Designing a minibinder against calpastatin

The target is calpastatin from Lachnospiraceae, possibly a single domain of it: MEADAMSGLQRFTDAQKMDFDTALAEIRNGRKESHWMWYIFPQLCGLGFSSMSEYYGIKDLKEAEDFLNDPYLGGNLRTISRALLELKTDDPHQVFGSPDDLKLLSCMTLFEAAEGRGGVFTKVIEKYYKGRRDQKTEKMLGRG

The starting binder is: GPLTRSEKVEVVPLYMFILQIVTELIEEAEEELRRDPSDEDRRRVEELKRMKRRIQDRFQEMERRGASFEEIMRRLREMLEEVEREGQ

A model of the two together, with the target as the first chain:
């Protein structure tokens, strides 16, 4: 019971308390420069190969929905996603480099699925990826 | 090779704990710099930020080259000792 509680959303909250302000500042300055991708823009479990990708992997659509409904985590994700829309560039490689540019698409595809189309995640996909979703994420969610 | 799921559950929290400690040291040094600006305080802040970056880079490098669980845990314990000494 306690182990399940510690493996829930708290792992994201703890990490974001450390790094969210830095991540937001770097994005507003147009370039990711430090290591925070996994817990600021999380993706589904099974897409990444590293310990960090597995530990911070979102288990399923329900956990993505819970993440968005959390005032801190959902608020932060929307805030930093909006910051991406405010940048002049539309090149995700310029902002994130490789492979984090692919992780951004996976993240936006997941949270668009959780929230529905037309919101900030859809707008990031349209701006940075010409409306193309991450097919691997869609397949894992049963949508492709 | 690759770490098992159980090993990842052990490795990542220790790594993140180390990063939390150095981040708190950076915040303390930044507050001291704001209270009493000096070249020495600026260098301290920058040295701590470099330490955090080195810890992050070393962790990623160990994973890229497939370091064993034992090597990763040993290196993380050494990093923990280093950051704890900086806080004294």
């Amino acid at each position: 019971m306690e182990a399940d509680a510690m493996s829930g959303l708290q792992r994201f909250t703890d990490a974001q308390k450390m790094d969210f302000d830095t991540a937001l500042a770097e994005i507003r300055n147009g370039r990711k420069e430090s290591h925070w991708m996994w817990y600021i823009f999380p993706q589904l479990c099974g897409l990444g190969f590293s310990s960090m990708s597995e530990y911070y992997g979102i288990k399923d659509l329900k956990e993505a929905e819970d993440f968005l409904n959390d005032p801190y985590l959902g608020g932060n994700l929307r805030t930093i996603s909006r910051a991406l829309l405010e940048l002049k560039t539309d090149d995700p490689h310029q902002v994130f480099g490789s492979p984090d540019d692919l992780k951004l698409l996976s993240c936006m595809t997941l949270f668009e699925a959780a929230e529905g189309r037309g919101g900030v995640f859809t707008k990031v996909i349209e701006k940075y990826y010409k409306g193309r979703r991450d097919q691997k994420t869609e397949k894992m969610l049963g949508r492709g | 090779g690759p770490l098992t799921r159980s090993e990842k559950v052990e490795v990542v929290p220790l790594y993140m704990f180390i990063l939390q400690i150095v981040t708190e040291l950076i915040e303390e040094a930044e507050e001291e710099l704001r209270r009493d600006p000096s070249d020495e305080d600026r260098r301290r802040v920058e040295e701590l930020k470099r330490m955090k970056r080195r810890i992050q880079d070393r962790f990623q490098e160990m994973e890229r080259r497939g370091a064993s669980f034992e090597e990763i845990m040993r290196r993380l314990r050494e990093m923990l000792e280093e950051v704890e000494r900086e806080g004294q």

Every structure and binding outcome described here comes from computation, not from experiment.

What happens when the binder receives V9H+R53L, one mutation in each of its first two helices? The variant is expected to be a stronger binder. V9 had no steady contact, whereas H9 lays its ring against target Y55. R53 hydrogen-bonded to the backbone of target E33, while L53 only grazes target H35. The new ring contact may explain the gain, though neither mutation is tested alone. This variant becomes the parent sequence, on which further mutations are made.

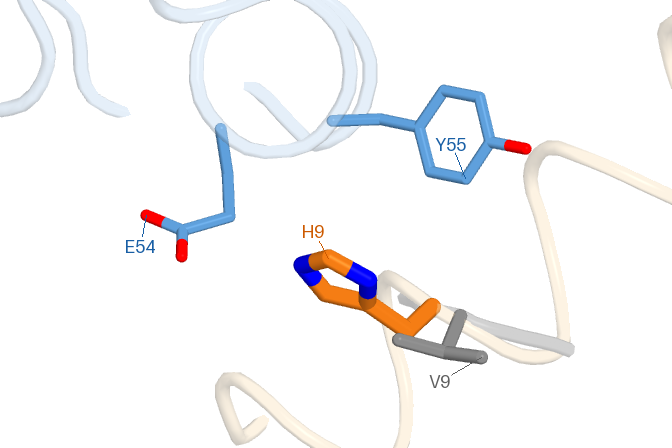
V9H beside target E54 and Y55, with the old side chain in gray, the new one in orange and target residues in blue. The close-ups each come from a single predicted structure, whose polar contacts are dashed; a bond that most other predictions lack is treated as absent in the text.

How does K8M+Y15L, both in helix 1, compare? It is a better predicted binder. K8 hydrogen-bonded to the backbone of target F49 and lay against S51 and E54. M8 gives up that bond but also reaches target Y55, whose aromatic face suits a flexible, nonpolar side chain. L15 retains little of the contact Y15 made with target M52. Both mutations join the parent sequence.

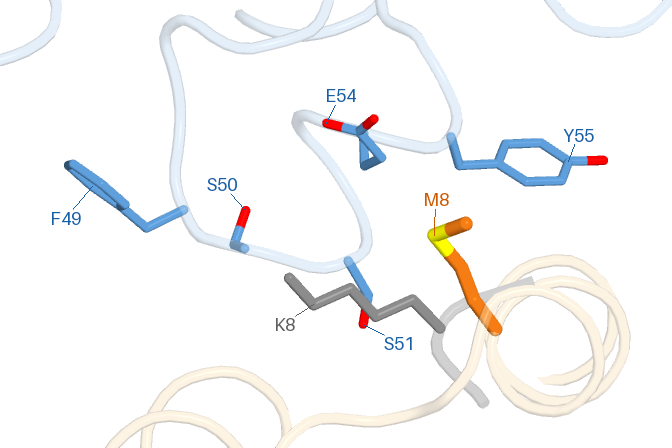
K8M with target F49, S50, S51, E54 and Y55.

What about M8N in helix 1 plus K52F in helix 2? This variant is expected to be a far weaker binder and is dropped. No reliable bound arrangement emerges, so its contacts are unknown. The parent's M8 rested on target S51, E54 and Y55, and its K52 formed a salt bridge with target D19. Asparagine is short and polar and phenylalanine is uncharged, so either could be responsible.

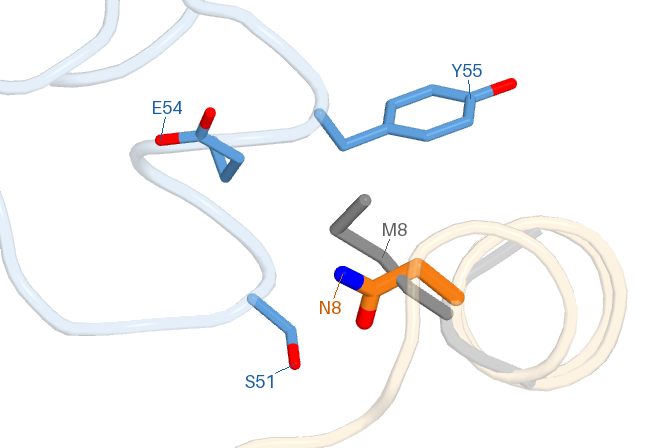
M8N, laid onto the parent's pose, with target S51, E54 and Y55.

How does helix 1 respond to M16I+T23V? Predicted binding is about the same, and the parent stays. M16 touched target A15 and Y39, while the branched I16 touches A15 and M18. V23 sits against target M18 as T23 did. Exchanging one nonpolar contact for another seems to balance out.

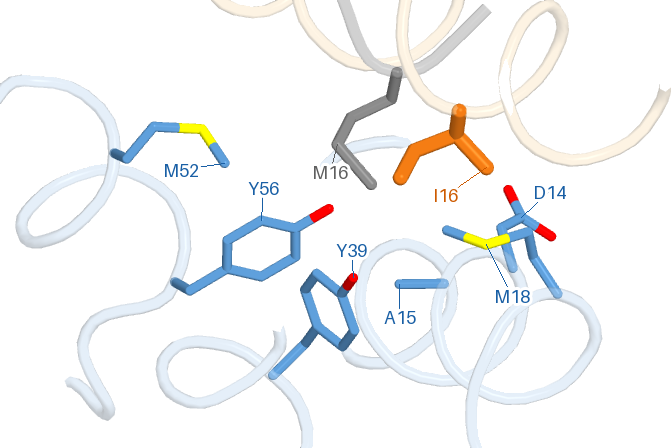
M16I with target D14, A15, M18, Y39, M52 and Y56.

What follows from K52P+L53I, neighbors in helix 2? The pair is computed to be strongly unfavorable and is discarded. I53 keeps the contacts L53 made with target S34 and H35, but P52 loses the salt bridge to target D19 and makes no steady contact. Proline also lacks the backbone NH that a helix uses for hydrogen bonding, so position 52 is the likelier cause.

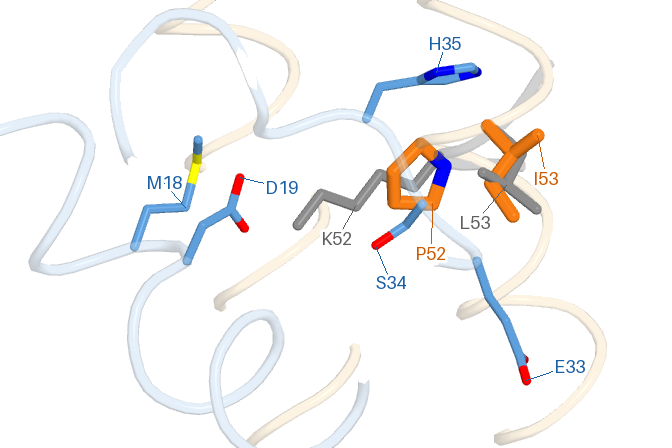
K52P and L53I with target M18, D19, E33, S34 and H35.

And L3H+V12I, in the opening loop and helix 1? The computed effect is neutral, so neither is kept. Like L3, H3 only brushes the target, around S51. I12 meets the same target residues as V12, namely S51, M52, Y55 and Y56, so its extra carbon apparently adds little.

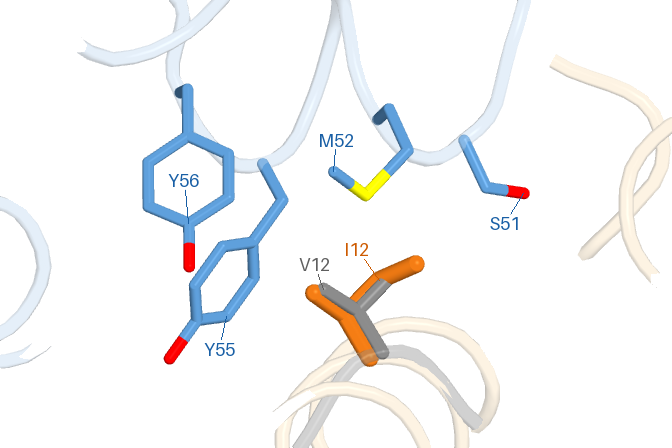
V12I with target S51, M52, Y55 and Y56.

What does shortening two helix 2 side chains with K52A+E63D do? It gives a much poorer predicted binder, which is set aside. D63 loses touch with target S50 but, like E63, hydrogen-bonds to the side chain and backbone of target S51. A52 cannot pair with target D19. Since alanine suits helices, the missing salt bridge is a more plausible explanation than a distorted backbone.

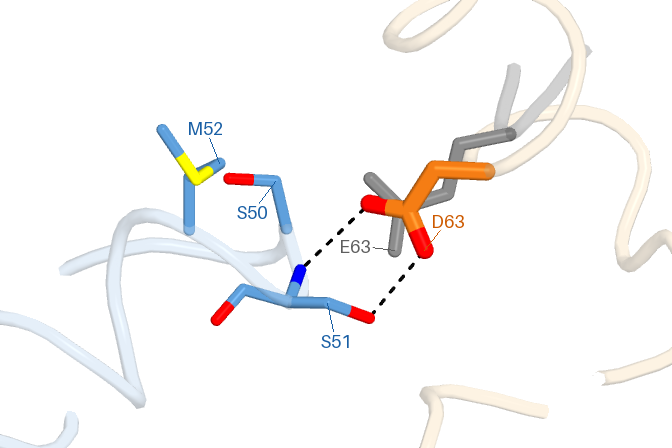
E63D with target S50, S51 and M52.

How does K52I+F59Y, also in helix 2, fare? It is expected to be a far weaker binder, and the parent is retained. F59 lightly touched target M52, and the hydroxyl of Y59 now allows a hydrogen bond to target S51. I52, however, has no steady partner. Aromatic, cyclic, small and branched replacements for binder K52 have all accompanied large predicted losses, which points to its charge pairing with target D19.

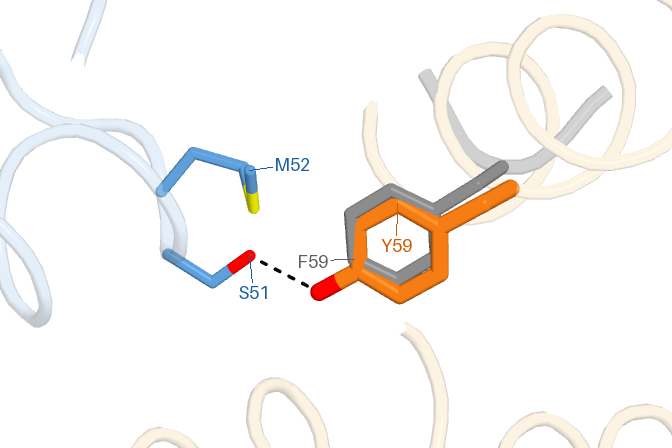
F59Y with target S51 and M52.

What comes of P13G+Q20V in helix 1? Binding is expected to be essentially unchanged, and the variant is not adopted. G13 loses the contact P13 had with target Y55, and V20 only skims target M18, where Q20 rested more fully. Both contacts appear to be peripheral.

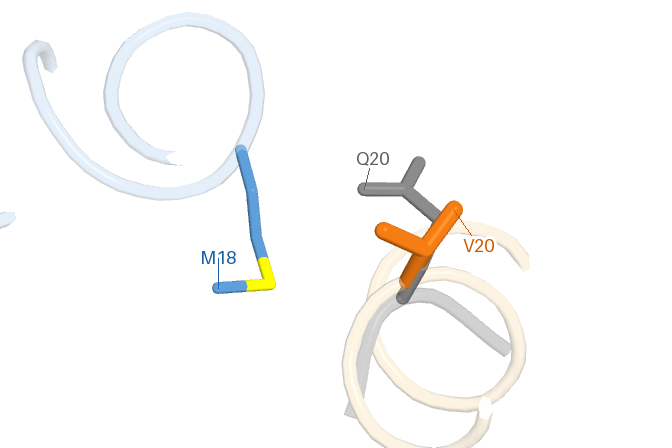
Q20V with target M18.

What is the effect of L15M+L19F, a helical turn apart? The combination is computed to be highly unfavorable and is left behind. M15 contacts target M52 more fully than L15 did, and F19 lies against target M18 as L19 did. Binder H9 loses its contact with target Y55, among other shifts. The bulky ring may alter how helix 1 sits, but the contacts do not clearly explain so large a loss.

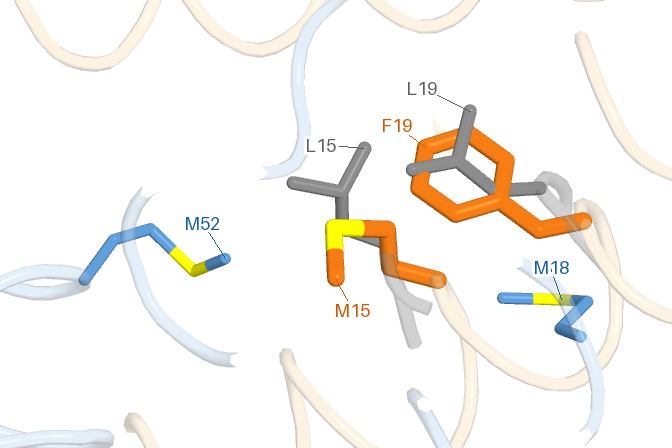
L15M and L19F with target M18 and M52.

How does L19E in helix 1 with D57N in helix 2 turn out? This is a far poorer predicted binder, so the parent stands. N57 preserves the hydrogen bond D57 made to target H35. E19 still touches target M18, but it puts a negative charge against that nonpolar side chain and close to the negative target D19. Repulsion is a likely cost, though D57N may contribute.

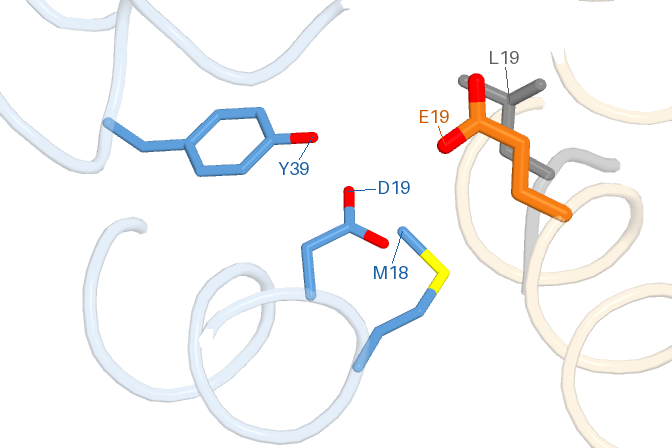
L19E with target M18, D19 and Y39.

What about Q60T+E63D in helix 2? Predicted binding hardly moves, and neither mutation is carried forward. T60 keeps only a trace of the contact between Q60 and target W38, while D63 maintains the hydrogen bonds to target S51. That E63D is tolerated here suggests K52A drove the loss in K52A+E63D.

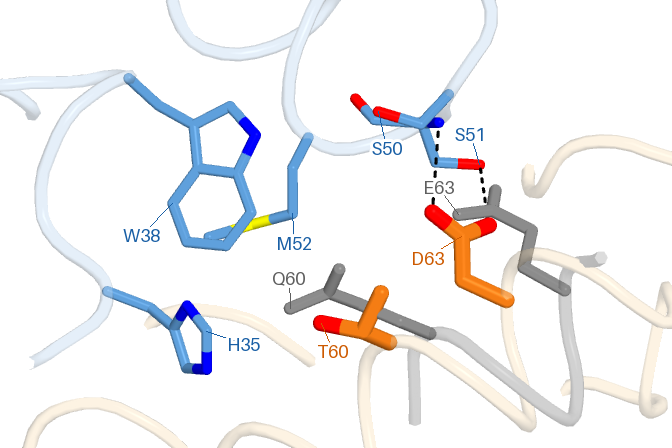
Q60T and E63D with target H35, W38, S50, S51 and M52.

What happens with L3A in the opening loop and F59Y in helix 2? The variant is expected to bind about as well as the parent, which remains in place. A3 loses the faint contact L3 had with target S51, and Y59 again hydrogen-bonds to that serine. The bond brings no evident gain, but F59Y seems harmless, implicating K52I in the earlier pairing.

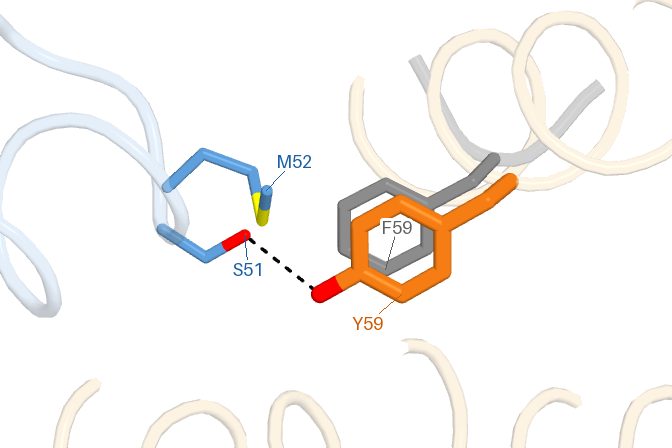
F59Y with target S51 and M52.

How does T23N in helix 1 plus Q60M in helix 2 perform? The pair is computed to be favorable, and the variant becomes the parent sequence. T23 simply lay against target M18, whereas the amide of N23 hydrogen-bonds to the M18 backbone and to target D19. M60 contacts target H35 as well as W38, the residue Q60 touched, and methionine is well suited to fitting against such rings. Either change could supply the gain.

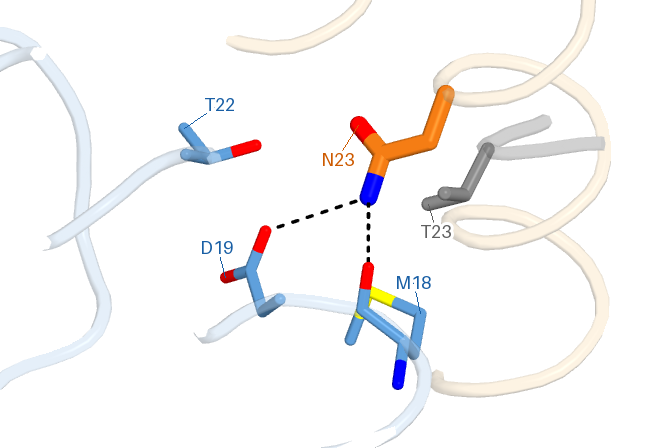
T23N with target M18, D19 and T22.

What does L53E+Q56N do in helix 2? The result is expected to be a weaker binder and is not kept. L53 rested on target H35, while E53 touches target S34 instead. The shorter N56 still contacts H35 but lacks the hydrogen bond Q56 made to its backbone. That missing bond may matter, as may adding a negative charge near a loop that carries target E33.

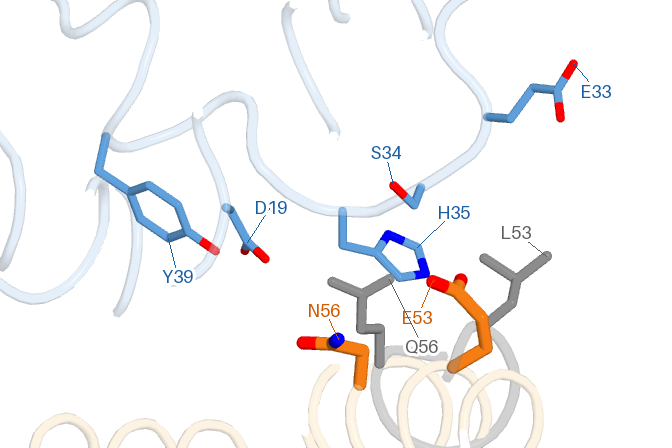
L53E and Q56N with target D19, E33, S34, H35 and Y39.

And M8Q in helix 1 with L53M in helix 2? The computed effect is negligible, leaving the parent as it is. M8 spanned target S51, M52 and Y55, but Q8 touches only S51. M53 keeps the contact L53 had with target H35 and adds S34. The changes may offset each other, or position 8 may be fairly permissive, which would fit K52F being the main problem in M8N+K52F.

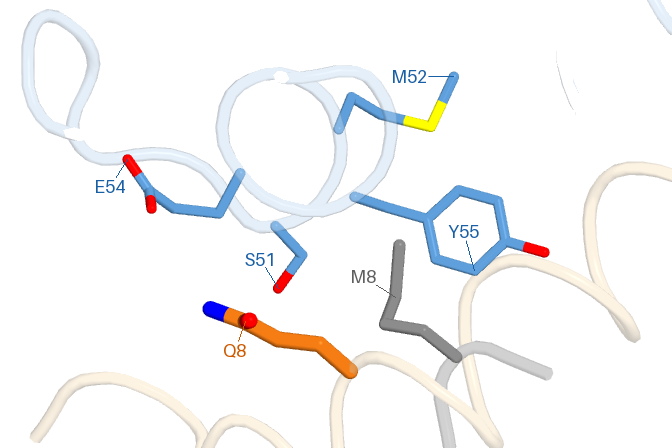
M8Q with target S51, M52, E54 and Y55.

What if N23T restores the original threonine in helix 1, alongside E63D in helix 2? Predicted binding is comparable, and the parent is kept. T23 loses the hydrogen bonds to target M18 and D19, merely brushing M18 and T22. E63 bonded to the backbone of target S51 and M52, while D63 bonds to the backbone and side chain of S51. The N23 bonds thus look dispensable, hinting that Q60M supplied much of the earlier gain, although E63D clouds the comparison.

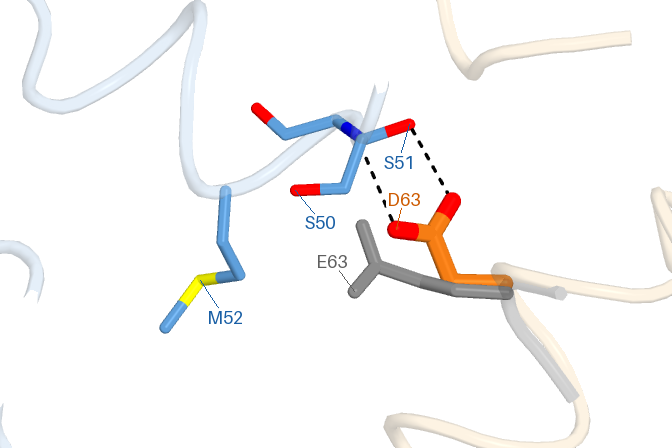
E63D with target S50, S51 and M52.

How does L53V+E63Q in helix 2 compare? It is expected to be neither a stronger nor a weaker binder, and it is not adopted. V53 touches target S34 where L53 touched H35. The uncharged Q63 gives up the backbone hydrogen bonds to target S51 and M52 and only grazes them, so those bonds seem to count for less than their appearance suggests.

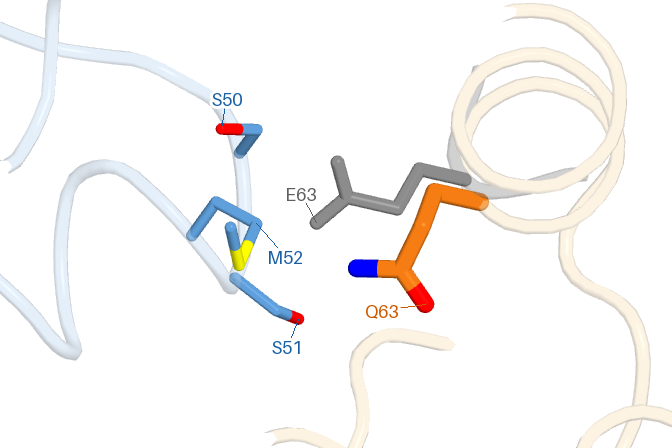
E63Q with target S50, S51 and M52.

The best design overall carries K8M+V9H+Y15L+T23N+R53L+Q60M. It is a far better predicted binder than the start, with a confidently modelled interface.

Its sequence is: GPLTRSEMHEVVPLLMFILQIVNELIEEAEEELRRDPSDEDRRRVEELKRMKLRIQDRFMEMERRGASFEEIMRRLREMLEEVEREGQ

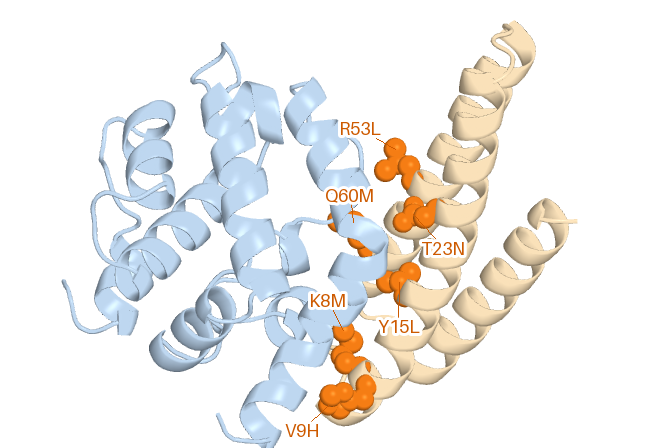
The final complex, with the target in pale blue, the binder in pale orange and side chains that differ from the start as orange spheres.

Above all, the predictions favor a lysine at binder position 52, paired with target D19. They also favor leucine at binder position 19 against target M18, since variants with a bulky ring or an acid there were much poorer predicted binders. Both lessons are inferred from paired mutations.

Around target S51, M52, Y55 and Y56, the favored binder presents M8, H9 and a small branched residue at position 12, with methionine or isoleucine at 16 reaching target A15. Around target H35 and W38, it offers M60, hydrogen bonds from Q56 and D57, and a nonpolar residue such as leucine, methionine or valine at 53. Binder positions 3, 13, 20, 23, 59 and 63 tolerate the substitutions tried. The predictions argue against removing the K52 salt bridge, bringing negative charge near target D19, and combining an acid at binder position 53 with a shorter side chain at 56.